A phenylalanine near the start of the target chain, together with a strand isoleucine and a second phenylalanine in a loop, gives this site its hydrophobic character. The target is a rubredoxin from Arcobacteraceae, possibly one domain of it, and the design is a 65-residue minibinder. All structures and effects on binding described here come from computation, not experiment.

Target sequence: MLDFILIDVREMMEYKMSHIVGTDAIVPTSNFYAEIEKFNDKKEEPIIVYCLSGSRSYQVQHAMKSLGFKQVGNLQYGTMSFSGKTEQG

Starting binder: QQEEEAEERENWVVILMPDGRKRAYRRKLREAKRELRKKGSRFRVDRVGEGMFLITVTYEPPAAQ

The binder meets the target with a four-stranded sheet. Its Val14, Leu54 and Leu16 rest on the target's Phe4, Ile48 and Phe82 respectively, while its Ala24 and Val48 form backbone hydrogen bonds with the target's Leu2 and Asn74. Every mutation is made in the current lead, initially this starting binder.

The first trial changes leucine 16 to phenylalanine, arginine 47 to tyrosine and leucine 54 to phenylalanine. The leucines contact the target's Phe82 and Ile48, and the arginine grazes its Gln76. Predicted affinity decreases sharply. Both phenylalanines reach more target residues, including Ile20 and Leu75, but binder Pro18 leaves the target's Lys85. The extra bulk may change how the sheet sits.

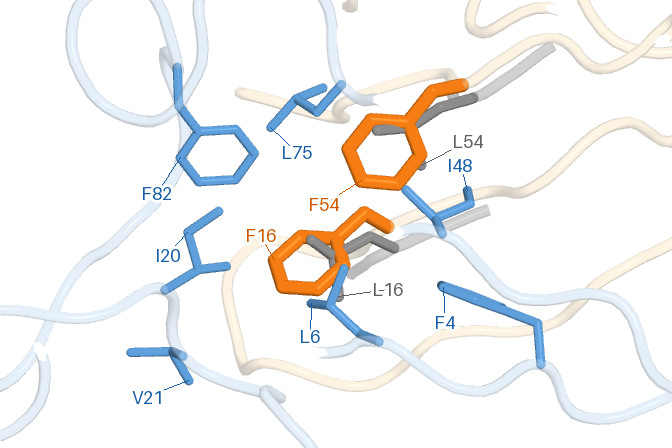
Leucines 16 and 54 to phenylalanine, with old side chains gray, new ones orange, and target residues including Ile48 and Phe82 blue. In every panel, a dashed line is a polar contact in that particular model; the discussion ignores those that don't recur across predictions.

Next come isoleucine 15 to serine, arginine 23 to glutamate and leucine 54 to valine. The first two brush the target's Phe4 region, while the leucine covers its Ile48. The variant is expected to be a much weaker binder. It cannot be placed reliably, perhaps because trimming two hydrophobic side chains undermines the sheet.

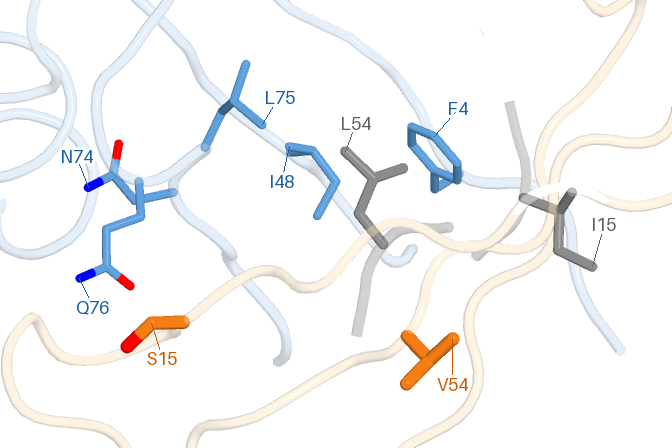
Leucine 54 to valine and isoleucine 15 to serine, with target Phe4 and Ile48.

Leucine 16 to histidine, methionine 52 to glutamine and threonine 58 to valine alter contacts with the target's Phe82, its Pro46/Gln71/Val72 patch and its Ser83, respectively. Together they are predicted to destabilize the complex. His16 and Gln52 hydrogen-bond to the target backbone, but the methionine's packing disappears. The new bonds may not repay the cost of removing water from polar groups.

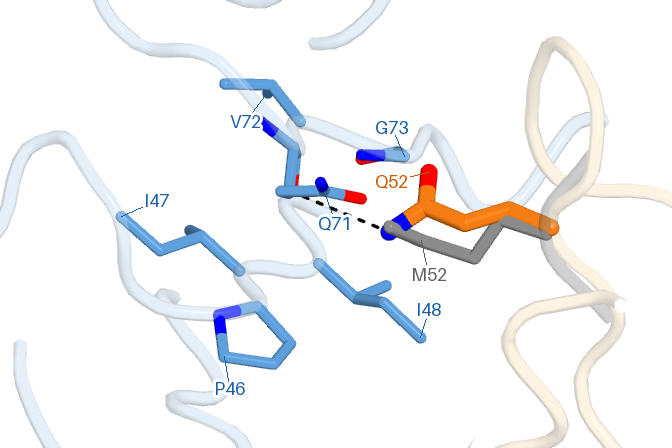
Methionine 52 to glutamine, with target Pro46, Gln71 and Gly73.

Another trial combines leucine 16 to methionine, at the target's Phe82, with aspartate 46 to asparagine and arginine 47 to threonine, which skim its Leu75 and Gln76. Predicted affinity decreases. Asn46 and Thr47 engage those neighbours more closely, but Met16 trades the target's Phe82 for its Phe4 and Ile20, possibly a poor exchange.

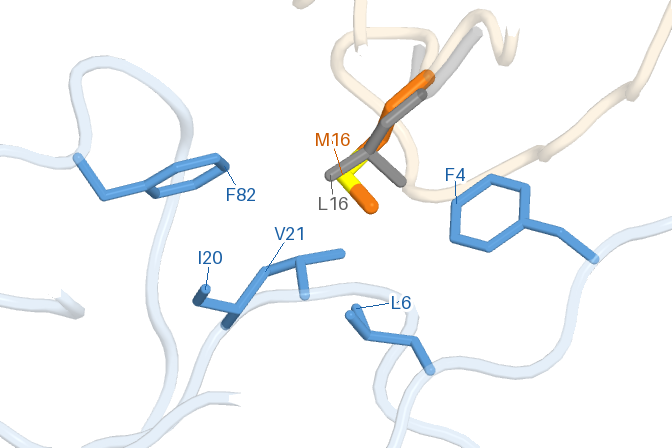
Leucine 16 to methionine, with target Phe4, Ile20 and Phe82.

Leucine 16 to alanine, proline 18 to arginine and arginine 44 to alanine involve residues touching the target's Phe82, Lys85 and, faintly, Ser83. A weaker binder is expected. Ala16 no longer reaches the target's Phe82, and Arg18 puts a positive charge beside its Lys85. Lost packing and repulsion could both contribute.

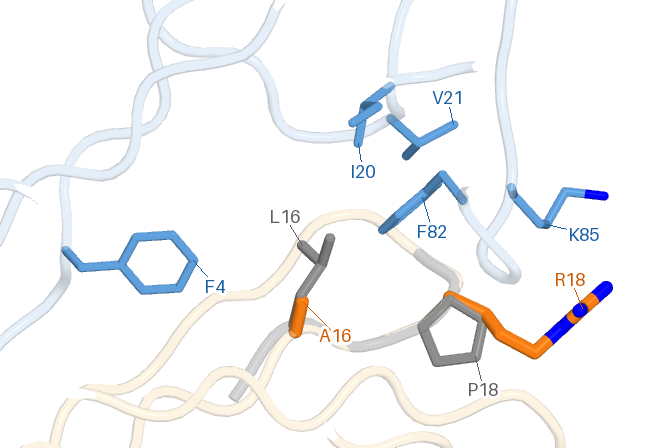
Proline 18 to arginine and leucine 16 to alanine, with target Phe82 and Lys85.

Isoleucine 15 to leucine, glycine 20 to arginine and arginine 47 to methionine affect only glancing contacts, with the target's Phe4, Val21/Gly22 and Gln76. Predicted affinity drops steeply, and no dependable arrangement emerges. Such light contacts do not explain the loss, though the binder's fold may need glycine's flexibility.

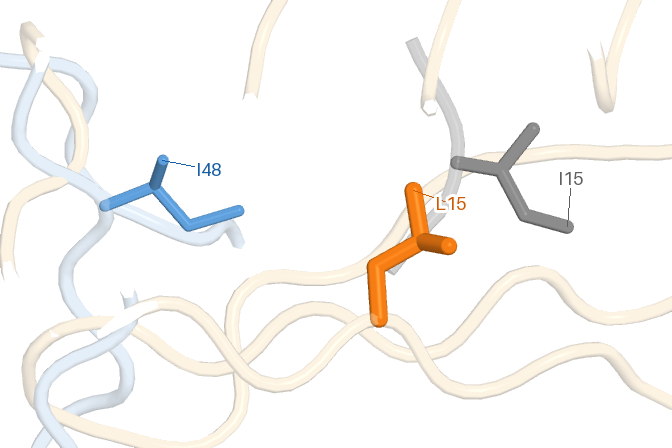
Isoleucine 15 to leucine, overlaid on the lead's pose beside target Ile48.

The following trial makes lysine 22 to asparagine, valine 48 to leucine and methionine 52 to leucine. The lysine forms a salt bridge with the target's Asp24, the valine sits against its Ile48 and Asn74, and the methionine against its Val72. The set is predicted to destabilize the complex greatly, leaving its geometry uncertain. Asparagine cannot keep the salt bridge, and leucine may crowd the backbone pairing.

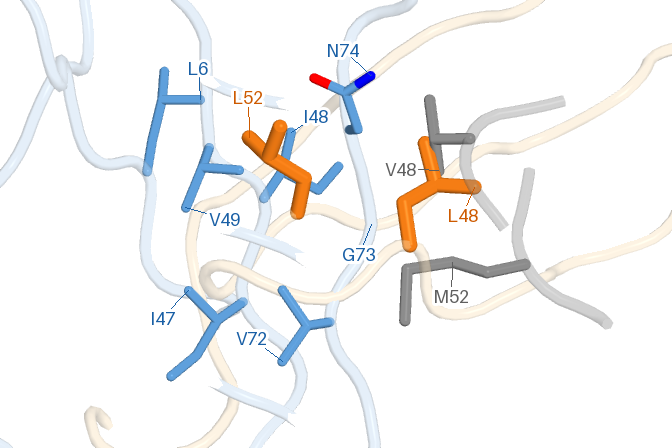
Valine 48 and methionine 52 to leucine, overlaid on the lead's pose near target Ile48 and Asn74.

Arginine 23 to glycine and arginine 44 to tyrosine, both at the fringe of the interface, accompany leucine 54 to isoleucine, over the target's Ile48. Predicted affinity is essentially unchanged. Ile54 retains that contact and Tyr44 leans on the target's Ser83, suggesting that an equally sized aliphatic residue serves at position 54. The mutations are not kept.

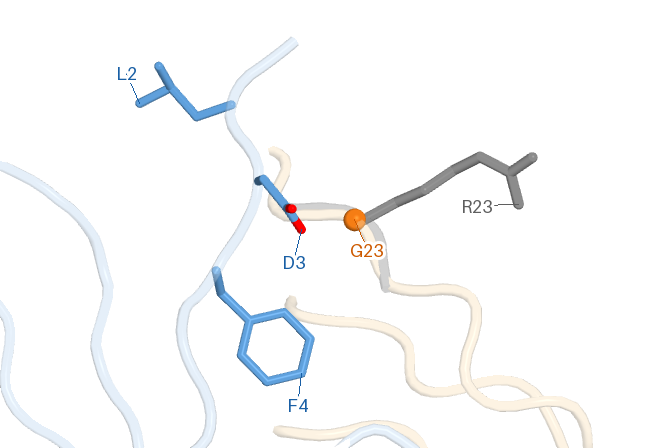
Arginine 23 to glycine, with target Leu2, Asp3 and Phe4.

Isoleucine 15 to tryptophan, proline 18 to aspartate and glycine 20 to serine follow. Only the proline has a substantial contact, with the target's Lys85. This design is expected to bind far more weakly and has no trustworthy placement. Aspartate could attract lysine, but losing proline and glycine may distort the binder's turn.

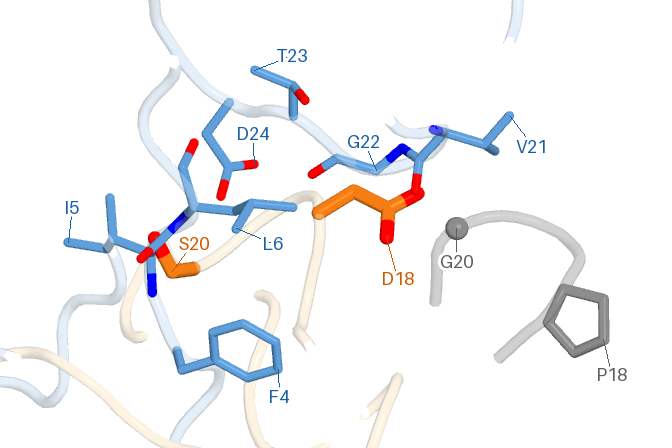
Glycine 20 to serine and proline 18 to aspartate, overlaid on the lead's pose near target Val21 and Asp24.

Leucine 16 to valine, leucine 54 to glutamate and threonine 58 to tryptophan replace partners of the target's Phe82, Ile48 and Ser83. Strong destabilization is predicted, with no well-defined complex. Burying a carboxylate against the target's Ile48 is one plausible cause.

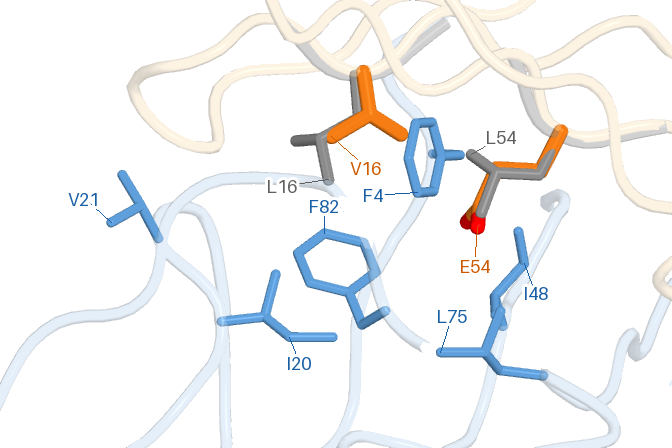
Leucine 54 to glutamate and leucine 16 to valine, overlaid on the lead's pose near target Ile48 and Phe82.

Valine 14 to alanine, at the target's Phe4, comes with arginine 44 to glutamate and glycine 49 to alanine, which graze its Ser83 and Gln61. Predicted affinity increases, and this becomes the current lead. Ala14 still touches the target's Phe4, now joined by binder Ala24 and Leu54, while binder Asp46 meets the target's Leu75. A smaller residue at position 14 may let the sheet settle closer, although no mutation is tested alone.

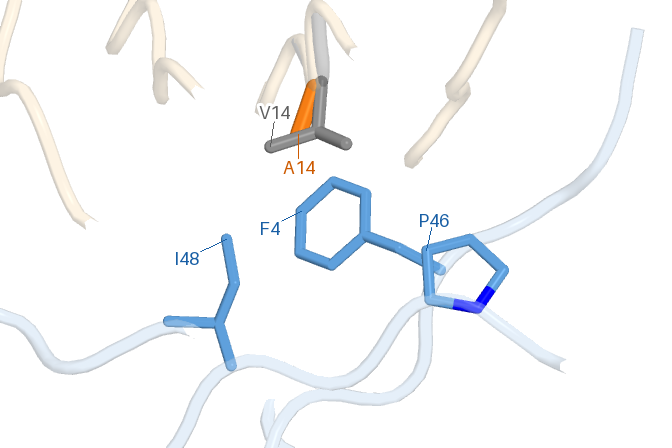
Valine 14 to alanine, with target Phe4, Pro46 and Ile48.

On this background come isoleucine 15 to valine, methionine 17 to tyrosine and tyrosine 25 to glutamine. The isoleucine brushes the target's Phe4, the methionine has no lasting contact, and the tyrosine rests on the target's Met1. Predicted affinity decreases greatly. The binder shifts: Tyr17 meets the target's Leu2 and Pro46, while binder Trp12 and Ala14 lose packing. The new arrangement apparently fits less well.

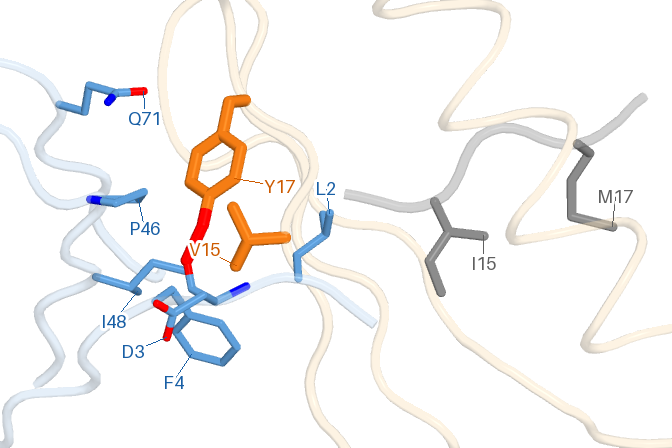
Isoleucine 15 to valine and methionine 17 to tyrosine, with the lead overlaid on the variant's pose near target Leu2, Phe4 and Pro46.

Leucine 16 to tryptophan, lysine 22 to aspartate and leucine 54 to glycine change the partners of the target's Phe82, Asp24 and Phe4/Ile48. A much weaker binder is expected, and its position is unresolved. Aspartate probably repels the target's Asp24, while glycine would leave hydrophobic surface uncovered.

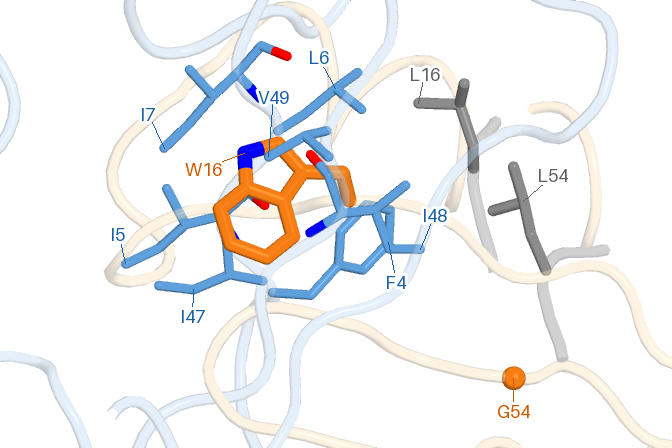
Leucine 16 to tryptophan and leucine 54 to glycine, overlaid on the lead's pose near target Phe4 and Ile48.

Isoleucine 15 to valine and methionine 17 to tyrosine return, now with lysine 39 to glutamate in the binder's second helix. Only the isoleucine even grazes the target, at Phe4. The combination is predicted to stabilize the complex and becomes the current lead. Val15 remains peripheral, and neither Tyr17 nor Glu39 steadily touches the target, so contacts do not explain the gain. An effect within the binder is possible.

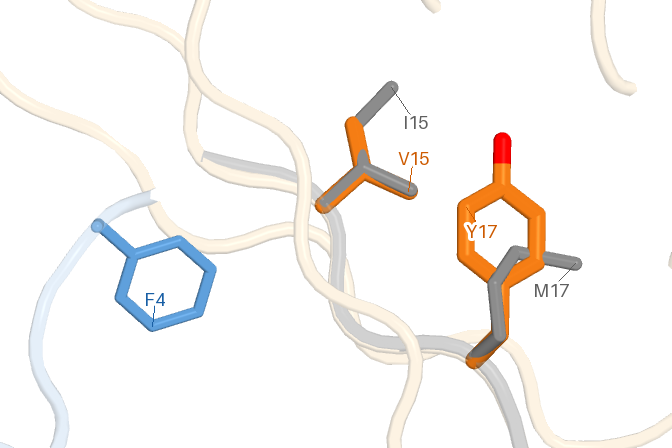
Isoleucine 15 to valine and methionine 17 to tyrosine, with target Phe4.

Proline 18 to glutamine, arginine 23 to glutamine and leucine 54 to alanine involve residues now lying against the target's Lys85, Met1 and Phe4/Ile48. Predicted affinity decreases. Both glutamines keep their contacts, but Ala54 loses the target's Phe4 and scarcely reaches its Ile48, making lost hydrophobic packing a likely cause.

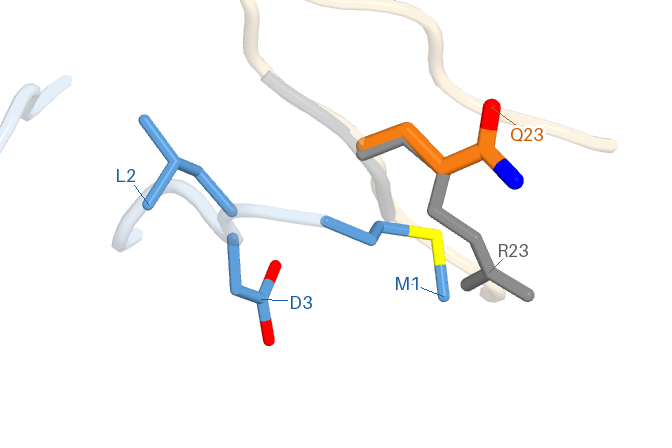
Arginine 23 to glutamine, with target Met1, Leu2 and Asp3.

Arginine 9 to glutamate and alanine 63 to asparagine, in loops off the interface, join tyrosine 25 to glutamine at the target's Met1. Predicted affinity holds steady, and the current lead stays. Gln25 hardly reaches that methionine, so the contact seems dispensable. This mutation alone therefore seems unlikely to explain the earlier shift in pose.

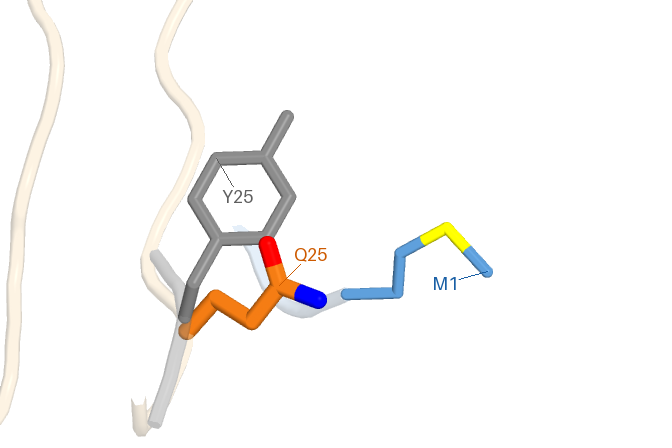
Tyrosine 25 to glutamine, with target Met1.

Tryptophan 12 to isoleucine, arginine 23 to phenylalanine and alanine 24 to methionine alter contacts with the target's N-terminal residues, Pro46 and Gln71. The variant is expected to bind about equally well and is not adopted. Ile12 keeps only its packing against the target's Gln71, but Met24 preserves the backbone bond and reaches the target's Pro46, perhaps compensating.

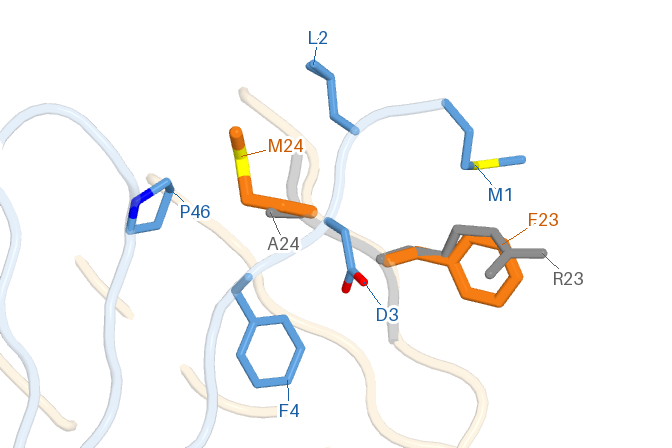
Alanine 24 to methionine and arginine 23 to phenylalanine, with target Met1, Leu2 and Pro46.

Valine 15 to phenylalanine, proline 18 to glutamine and tyrosine 25 to phenylalanine change a light contact with the target's Phe4 and firmer ones with its Lys85 and Met1. They are predicted to destabilize the complex severely, and no reliable pose results. Glutamine at position 18 allows a pose in another variant, so suspicion falls on the ring at position 15.

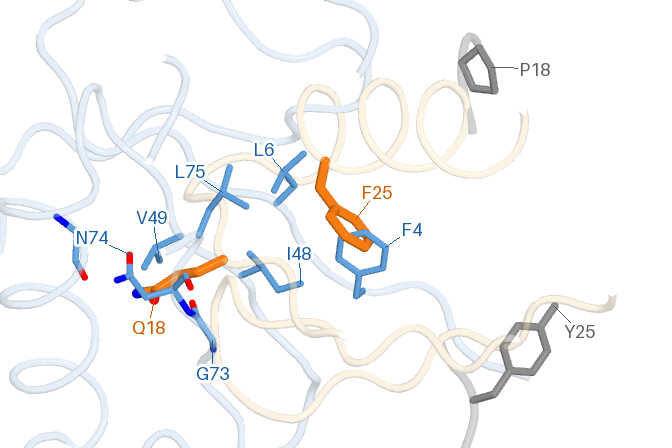
Proline 18 to glutamine and tyrosine 25 to phenylalanine, overlaid on the lead's pose with target Phe4, Ile48 and Asn74.

The best design overall carries valine 14 to alanine, isoleucine 15 to valine, methionine 17 to tyrosine, lysine 39 to glutamate, arginine 44 to glutamate and glycine 49 to alanine. It is expected to be a much stronger binder than the start, with a confidently modelled interface.

Final binder: QQEEEAEERENWVAVLYPDGRKRAYRRKLREAKRELRKEGSRFEVDRVAEGMFLITVTYEPPAAQ

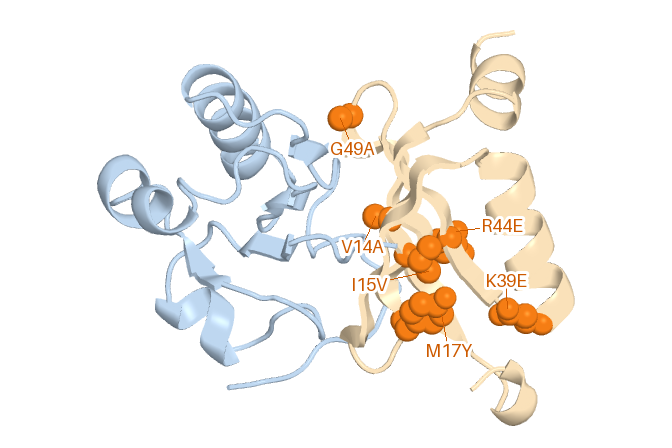
The final complex, with the target pale blue, the binder pale orange and mutated side chains as orange spheres.

The predictions favor a sheet held by backbone hydrogen bonds from binder positions 24 and 48 to the target's Leu2 and Asn74. Between them, they favor modest aliphatic side chains: alanine at 14 against the target's Phe4, leucine at 16 against its Phe82, and valine at 48 with leucine or isoleucine at 54 against its Ile48. Binder Lys22 supplies the salt bridge to the target's Asp24, and binder Met52 covers its Val72, while positions 12 and 23 to 25 appear more tolerant.

Because mutations always come in groups, the warnings are inferences. The predictions disfavor replacing binder Leu16, Pro18, Gly20 or Lys22, putting an aromatic ring at position 15, or making position 54 smaller, aromatic or charged. On this surface, a close fit appears to matter more than added contacts.